# Side-chain replacements in a minibinder against a cyanobacterial PIN domain protein

The starting design was a helical minibinder of 76 residues, modelled with its first helix lying against a PIN domain-containing protein from Cyanobacteriota.

Target sequence: MTTVPELIFLDTNVYLIGAVDLNSYEGQILQWLGWETQGNDGIEVVISDELIDQISRVAKRLKNKDWAGEIIGRIWQKLNICYVQIDDFAQAEMESAGVIPREDIGVYLTAKAGHSQCFVSANHKLIRILAEETGEFECLTPFEFVSKYLVS

Starting design: SSPEERRAFEREAEILIIRIGTAIFFNDVGPEQVKAMLAKLRELLPRAEALGFTDKAAIMREKIAELEEIQREQAQ

In silico complex, binder last:
Amino acid sequence: MTTVPELIFLDTNVYLIGAVDLNSYEGQILQWLGWETQGNDGIEVVISDELIDQISRVAKRLKNKDWAGEIIGRIWQKLNICYVQIDDFAQAEMESAGVIPREDIGVYLTAKAGHSQCFVSANHKLIRILAEETGEFECLTPFEFVSKYLVS
Amino acid sequence: SSPEERRAFEREAEILIIRIGTAIFFNDVGPEQVKAMLAKLRELLPRAEALGFTDKAAIMREKIAELEEIQREQAQ
Repeated sequence: MTTVPELIFLDTNVYLIGAVDLNSYEGQILQWLGWETQGNDGIEVVISDELIDQISRVAKRLKNKDWAGEIIGRIWQKLNICYVQIDDFAQAEMESAGVIPREDIGVYLTAKAGHSQCFVSANHKLIRILAEETGEFECLTPFEFVSKYLVS
Repeated sequence: SSPEERRAFEREAEILIIRIGTAIFFNDVGPEQVKAMLAKLRELLPRAEALGFTDKAAIMREKIAELEEIQREQAQ
């Protein structure tokens, strides 16, 4: 039996796609964590202000501020949160290094600061970069996460 | 079309718009992904128009234009 990671990072796209489609792999992960009902209370998601701000901006752009507020409220009310803060020096260092796309630095540093065991994202480019250039996380798409850890 | 069919299509269209919108926002738009996203939008757009989902149809046309521009840039 594969041991389920206790501390995971979910990229912005997982929250947005999961919220709009509860039957998606993203939605299955959110439901497993307690999005609508009591979930697995031994599992935490890593959250930072930078991640919340990104979720808010993208949700507003793609739909509206009410939807953004609904998603953010669910995160805080329903999920078990490991809250982290990103070091400004680390942000500047990563921007100058140029290894990780600038738009992804905040989410990467969130996952790193939280010591996330698993990094889950529908962004195939980011998953490839993190798998090839770091070694800090098990980097999985939502399909891969569901297939590996939630199939029973 | 029945109310159930309309609701199912509306969900399908919204899901597609959110997936494509996030892909564009985060620059997860390799050439094969762009080709696939365009194919899906072109499939659903006439149905959105026929069913009267004018707001969704407008968003789909906007995403097609954005993806076509990205595709043109990739061809250079």

All structures and binding effects described here were computed, and none was measured in an experiment. Residues belong to the binder unless marked as the target's.

Along helix 1, E14, I15 and I18 gathered around target V20. E14 also formed a salt bridge with target K63, while I18 reached target L16, L62 and W67. R19 lay against target I17 and paired with target E26. Farther along, T22 met target N13 and L16, F25 met target V58 and R61, and F26 met target T12, Q54 and V58. In the following loop, D28 rested on target N123 and hydrogen-bonded to the backbone of target H124.

Each step made one replacement in the running best, which at first was the starting design.

## Step 1: G21->N

G21, in helix 1, only grazed target L62. Asparagine here was predicted to impair binding severely and was dropped. The variant could not be placed reliably on the target, so it gave no contacts to interpret. Glycine has no side chain, and the helix may have needed that empty space to sit close to the target.

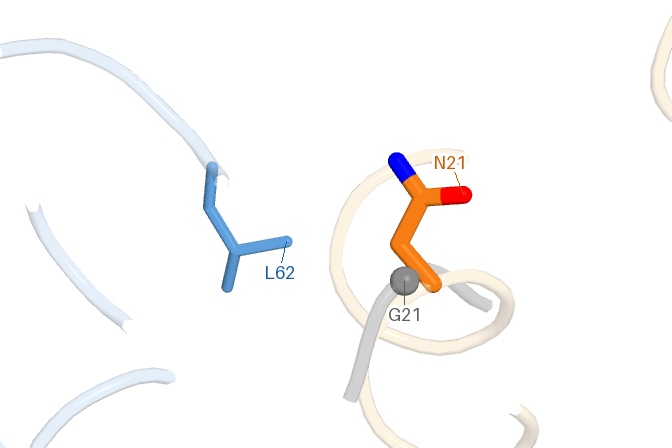
G21->N near target L62, with the old side chain in gray, the new one in orange and target residues in blue. In every panel, a dashed line is a polar contact in that particular model; the text goes by what most predictions agree on, which may be fewer bonds.

## Step 2: E14->D

In helix 1, E14 leaned on target V20 and paired with target K63. The replacement was predicted to improve binding, and D14 entered the running best. Aspartate kept the salt bridge but let go of target V20. Elsewhere, target R61 lost its contact with F25, paired with E66 and came near the binder's K63. The shorter acid may have held its partner with less loss of flexibility, although the changes around target R61 could also have contributed.

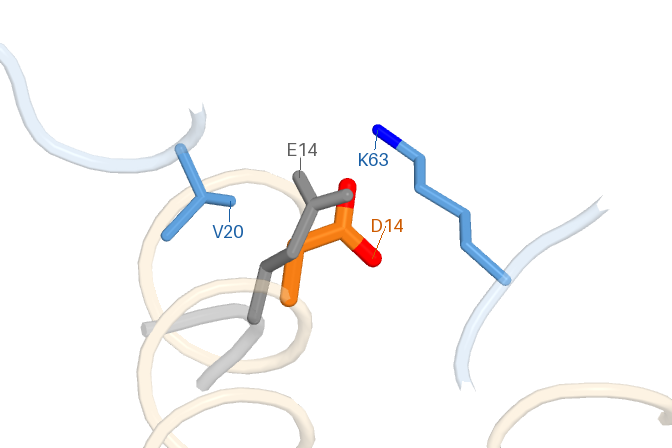
E14->D with target V20 and K63.

## Step 3: E62->W

E62, in helix 3, formed a salt bridge with target R61. Tryptophan was predicted to impair binding, so glutamate stayed. W62 made only glancing contact with the arginine, which also lost its pairing with E66 and its closeness to binder K63. A likely difficulty was fitting the bulky ring at this site, and the lost salt bridges need not have been the cause.

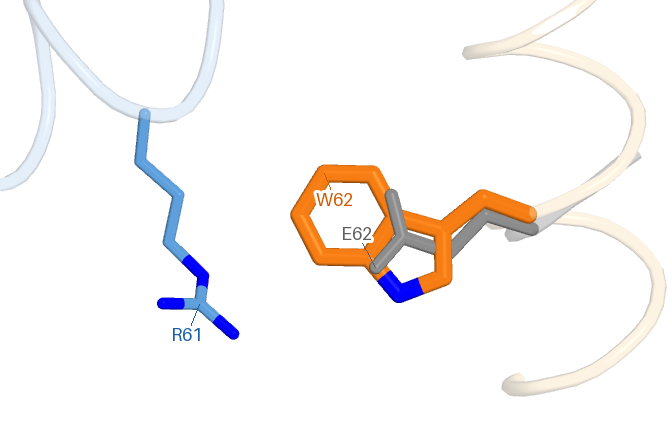
E62->W beside target R61.

## Step 4: I18->V

From helix 1, I18 reached into a hydrophobic patch made of target L16, I17, V20, L62 and W67. Valine was predicted to improve binding and was carried forward with D14. It kept all these neighbours except target L62. Meanwhile D14 settled against target K63, and N27 gained a backbone hydrogen bond to target K125. Isoleucine's particular shape may have hindered the seating of the helix.

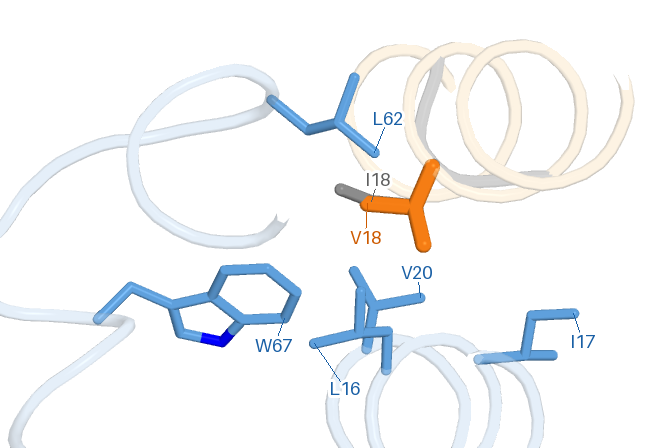
I18->V among target L16, I17, V20, L62 and W67.

## Step 5: N27->L

The loop residue N27 hydrogen-bonded to target E103 and, through its backbone, to target K125. Predicted binding was about the same with leucine, which was not kept. L27 lay against target A122 and N123 instead, and F26 gained contact with target V58. V18 parted from target I17, R19 from target E26, and F25 from target Q54. The new packing may have offset these losses.

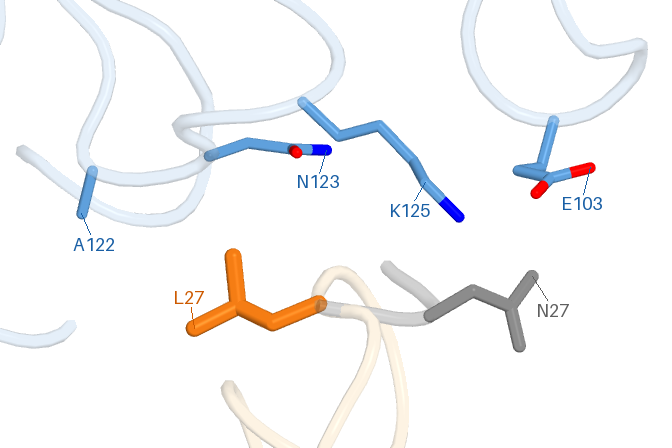
N27->L with target E103, A122, N123 and K125.

## Step 6: V29->Y

V29, in the same loop, brushed target K125. Tyrosine was predicted neither to improve nor to impair binding, and the running best stood. The ring found no lasting partner on the target, which suggested that this position lay too far toward the edge for extra bulk to help.

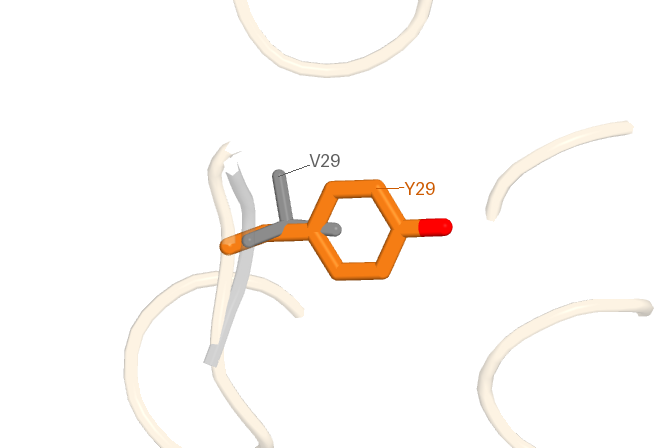
V29->Y, with no target residue close enough to be drawn.

## Step 7: F26->D

At the end of helix 1, F26 touched target T12, N13 and Q54 and made a backbone hydrogen bond to target N123. Aspartate was predicted to improve binding, and it joined D14 and V18 in the running best.

D26 kept the backbone bond, rested against target N123 and hydrogen-bonded to target N13, while D28 gained packing against target H124. These largely polar surroundings probably suited a small hydrogen-bond acceptor better than an aromatic ring, enough to outweigh the nearby negative charge of target D11.

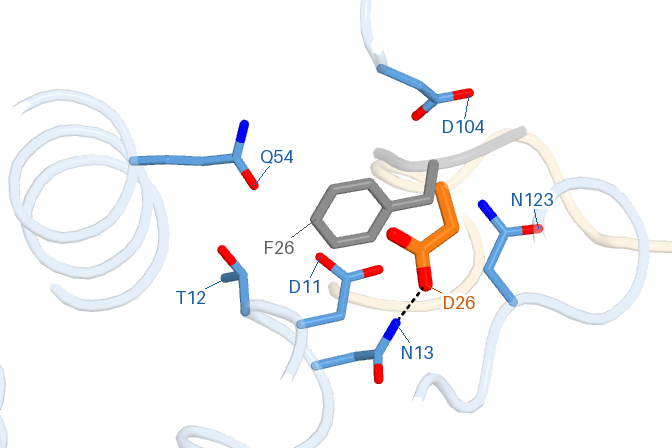
F26->D with target D11, T12, N13, Q54, D104 and N123.

## Step 8: F25->Q

The ring of F25, in helix 1, lay on target Q54 and V58. Glutamine left predicted binding essentially unchanged and was not adopted. It stayed against target V58 and hydrogen-bonded to target R61, which lost its salt bridges to E62 and E66 and its proximity to binder K63. One way of engaging the arginine seemed to substitute for another.

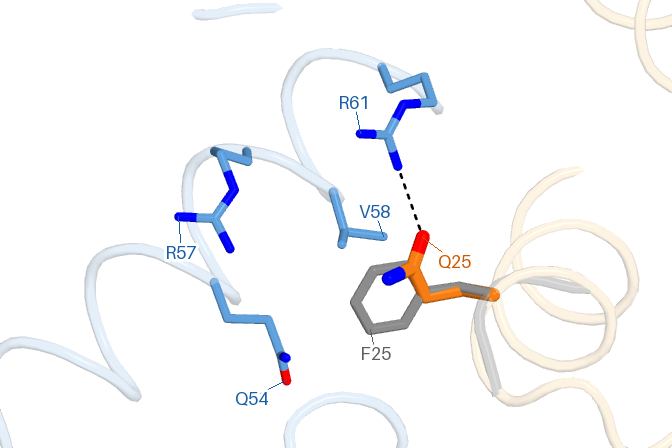
F25->Q with target Q54, R57, V58 and R61.

## Step 9: I17->M

The binder's I17, in helix 1, was packed against target L62. Exchanging it for methionine was predicted to impair binding, so isoleucine remained. M17 scarcely reached the leucine, D14 no longer packed against target K63, and E62 lost its salt bridge with target R61. The stiffer, branched isoleucine probably supported this part of the interface better than a flexible chain did.

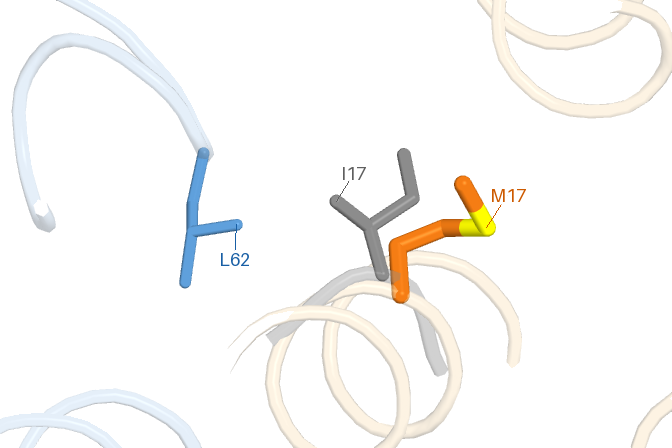
I17->M beside target L62.

## Step 10: F25->M

This step returned to F25 and its contacts with target Q54 and V58. Methionine made no clear difference to predicted binding, and phenylalanine stayed. M25 held on to target V58 and touched target T12 in place of target Q54. A flexible hydrophobic chain apparently served about as well as the ring.

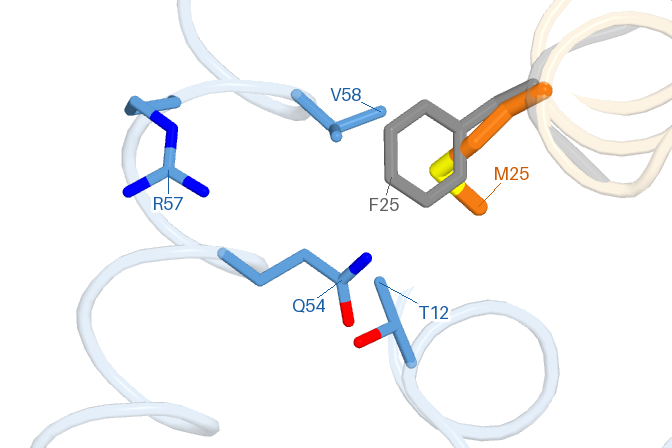
F25->M with target T12, Q54, R57 and V58.

## Step 11: V18->M

V18 sat among target L16, I17, V20 and W67. With methionine, binding was predicted to stay about level, so the running best kept valine. M18 retained those contacts and added target L62, while binder K56 came near the like-charged target K63. Since the patch accepted this longer chain, the gain in step 4 probably reflected shape more than smaller size.

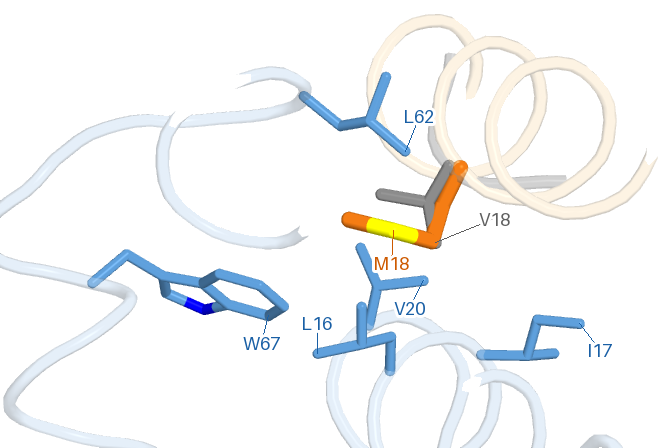
V18->M among target L16, I17, V20, L62 and W67.

## Step 12: R19->Q

In the running best, R19 of helix 1 formed a salt bridge with target D21. The replacement had little predicted effect on binding and was set aside. Q19 made no persistent contact with the target. The salt bridge seemed to contribute little, as is common when water competes for both charges.

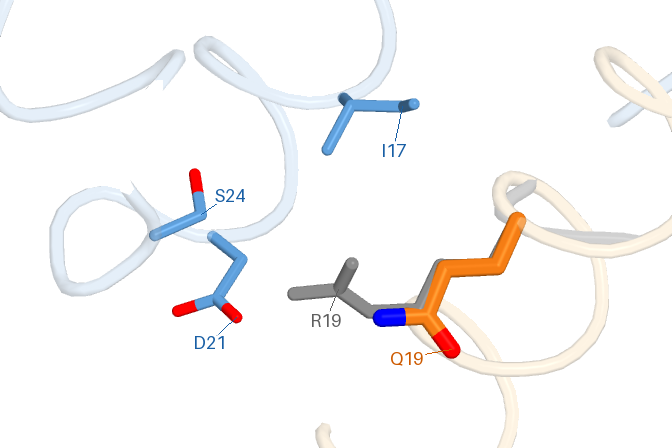
R19->Q with target I17, D21 and S24.

## Step 13: T22->V

T22, in helix 1, rested on target N13 and L16. Predicted binding hardly moved with valine, and threonine was retained. V22 touched the same residues, although D28 lost its packing against target H124. Valine resembles threonine with a methyl in place of the hydroxyl, so shape probably mattered more here than polarity.

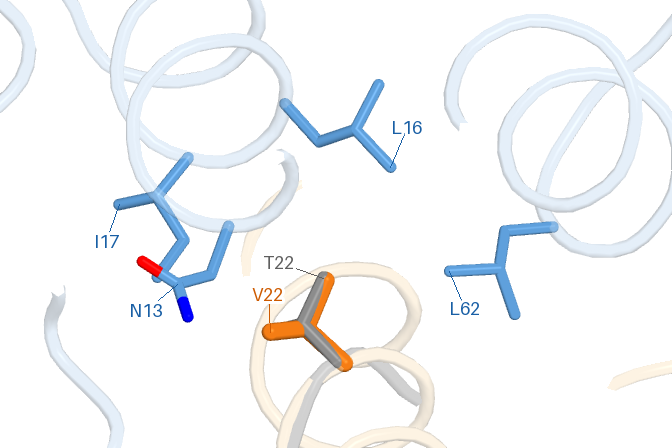
T22->V with target N13, L16, I17 and L62.

## Step 14: I59->V

From helix 3, I59 skimmed target R61, L62 and K63. Shortening it was predicted to leave binding much as it was, and the running best did not change. V59 still lightly touched target R61 and L62. Contacts this faint probably left little to lose by removing a methyl group.

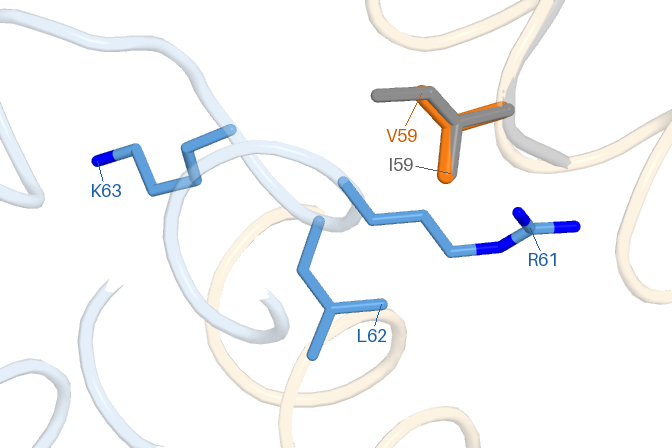
I59->V near target R61, L62 and K63.

## Step 15: D28->E

In the loop, D28 lay against target N123 and H124 and hydrogen-bonded to the latter's backbone. Glutamate was predicted to bind about equally well and was not carried forward. It kept these contacts and added hydrogen bonds to target H124 and the backbone of target K125. The cost of ordering a longer side chain may have cancelled their benefit.

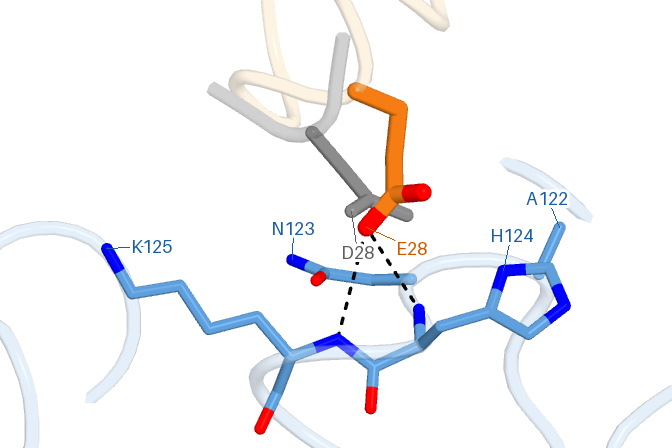
D28->E with target A122, N123, H124 and K125.

## Step 16: F25->N

F25, still on target Q54 and V58, was replaced with asparagine. No real change in binding was predicted, and F25 remained. N25 only grazed target Q54, V58 and R61. D28 lost its packing on target H124, and E62 and E66 lost their salt bridges to target R61. The contacts did not explain why these losses were tolerated.

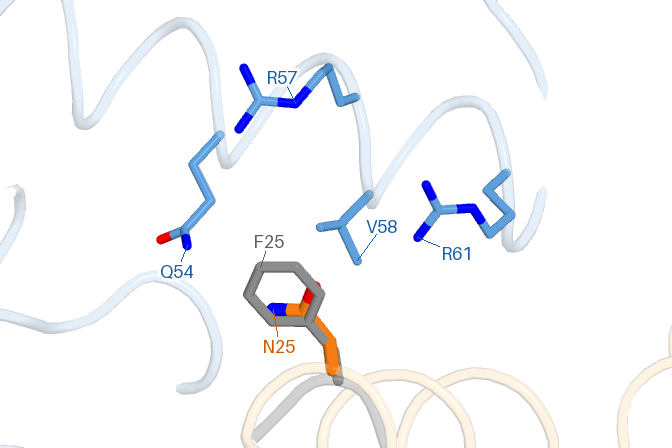
F25->N with target Q54, R57, V58 and R61.

## Step 17: K63->L

The binder's K63, in helix 3, held a positive charge close to target R61. Leucine was predicted to be roughly neutral for binding and was not kept. L63 had no stable contact with the target, and the salt bridge between E62 and target R61 disappeared. Either the repulsion was weak, or its relief may have been balanced by the lost attraction.

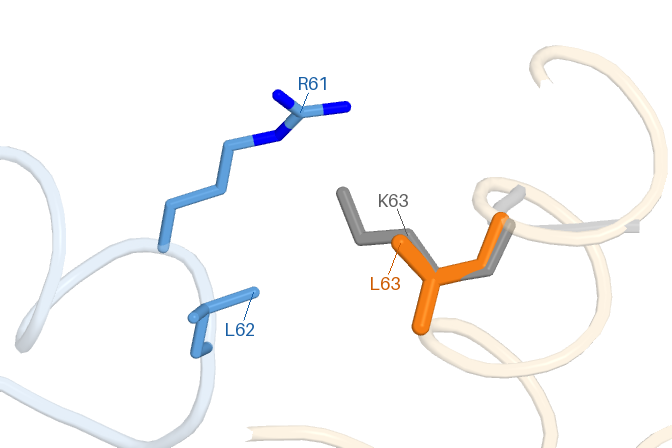
K63->L near target R61 and L62.

## Step 18: E62->Q

E62, paired with target R61, was exchanged for its uncharged counterpart. Glutamine was predicted neither to improve nor to impair binding appreciably, leaving the running best in place. Q62 kept no steady hold on the target. The salt bridge thus appeared dispensable, pointing to tryptophan's bulk as the likelier problem in step 3.

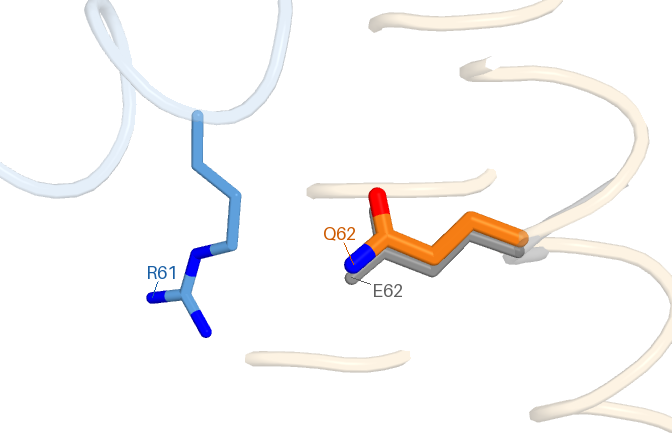
E62->Q beside target R61.

## The best design and what this target wants

The best design carried E14->D/I18->V/F26->D. Together, these replacements were predicted to improve binding greatly over the start, and the interface was modelled with confidence.

Final design: SSPEERRAFEREADILIVRIGTAIFDNDVGPEQVKAMLAKLRELLPRAEALGFTDKAAIMREKIAELEEIQREQAQ

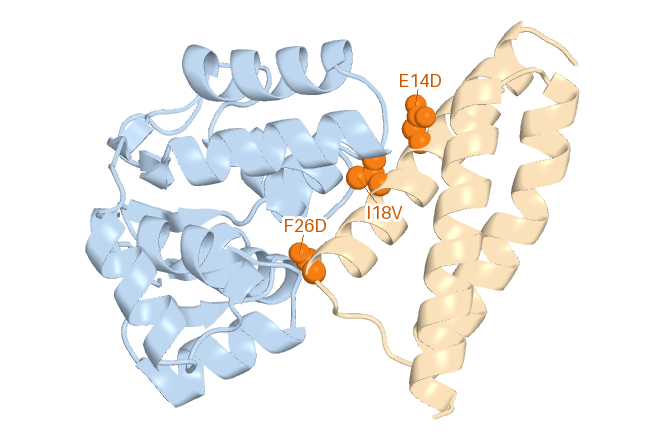
The whole final complex, with the target in pale blue, the binder in pale orange and the side chains of E14->D/I18->V/F26->D as orange spheres.

The predictions favored an interface carried by helix 1, with a hydrophobic middle and a short acid on either side. In the middle, valine or methionine at position 18 suited the patch around target L16, I17, V20 and W67 better than isoleucine. Position 17 did better with isoleucine than methionine against target L62, and position 22 accepted threonine or valine. On the flanks, aspartate was favored at position 14, paired with target K63, and at position 26, hydrogen-bonded to target N13 and N123.

Position 25 tolerated aromatic, aliphatic and amide side chains. The replacements tried at positions 19, 27, 28, 29, 59 and 63 made little predicted difference, even when they added hydrogen bonds or removed a like charge. The predictions argued against a bulky ring at position 62, where glutamate or glutamine served. Most strongly, they favored keeping glycine at position 21, where asparagine, the only alternative tried, caused the largest predicted loss of binding.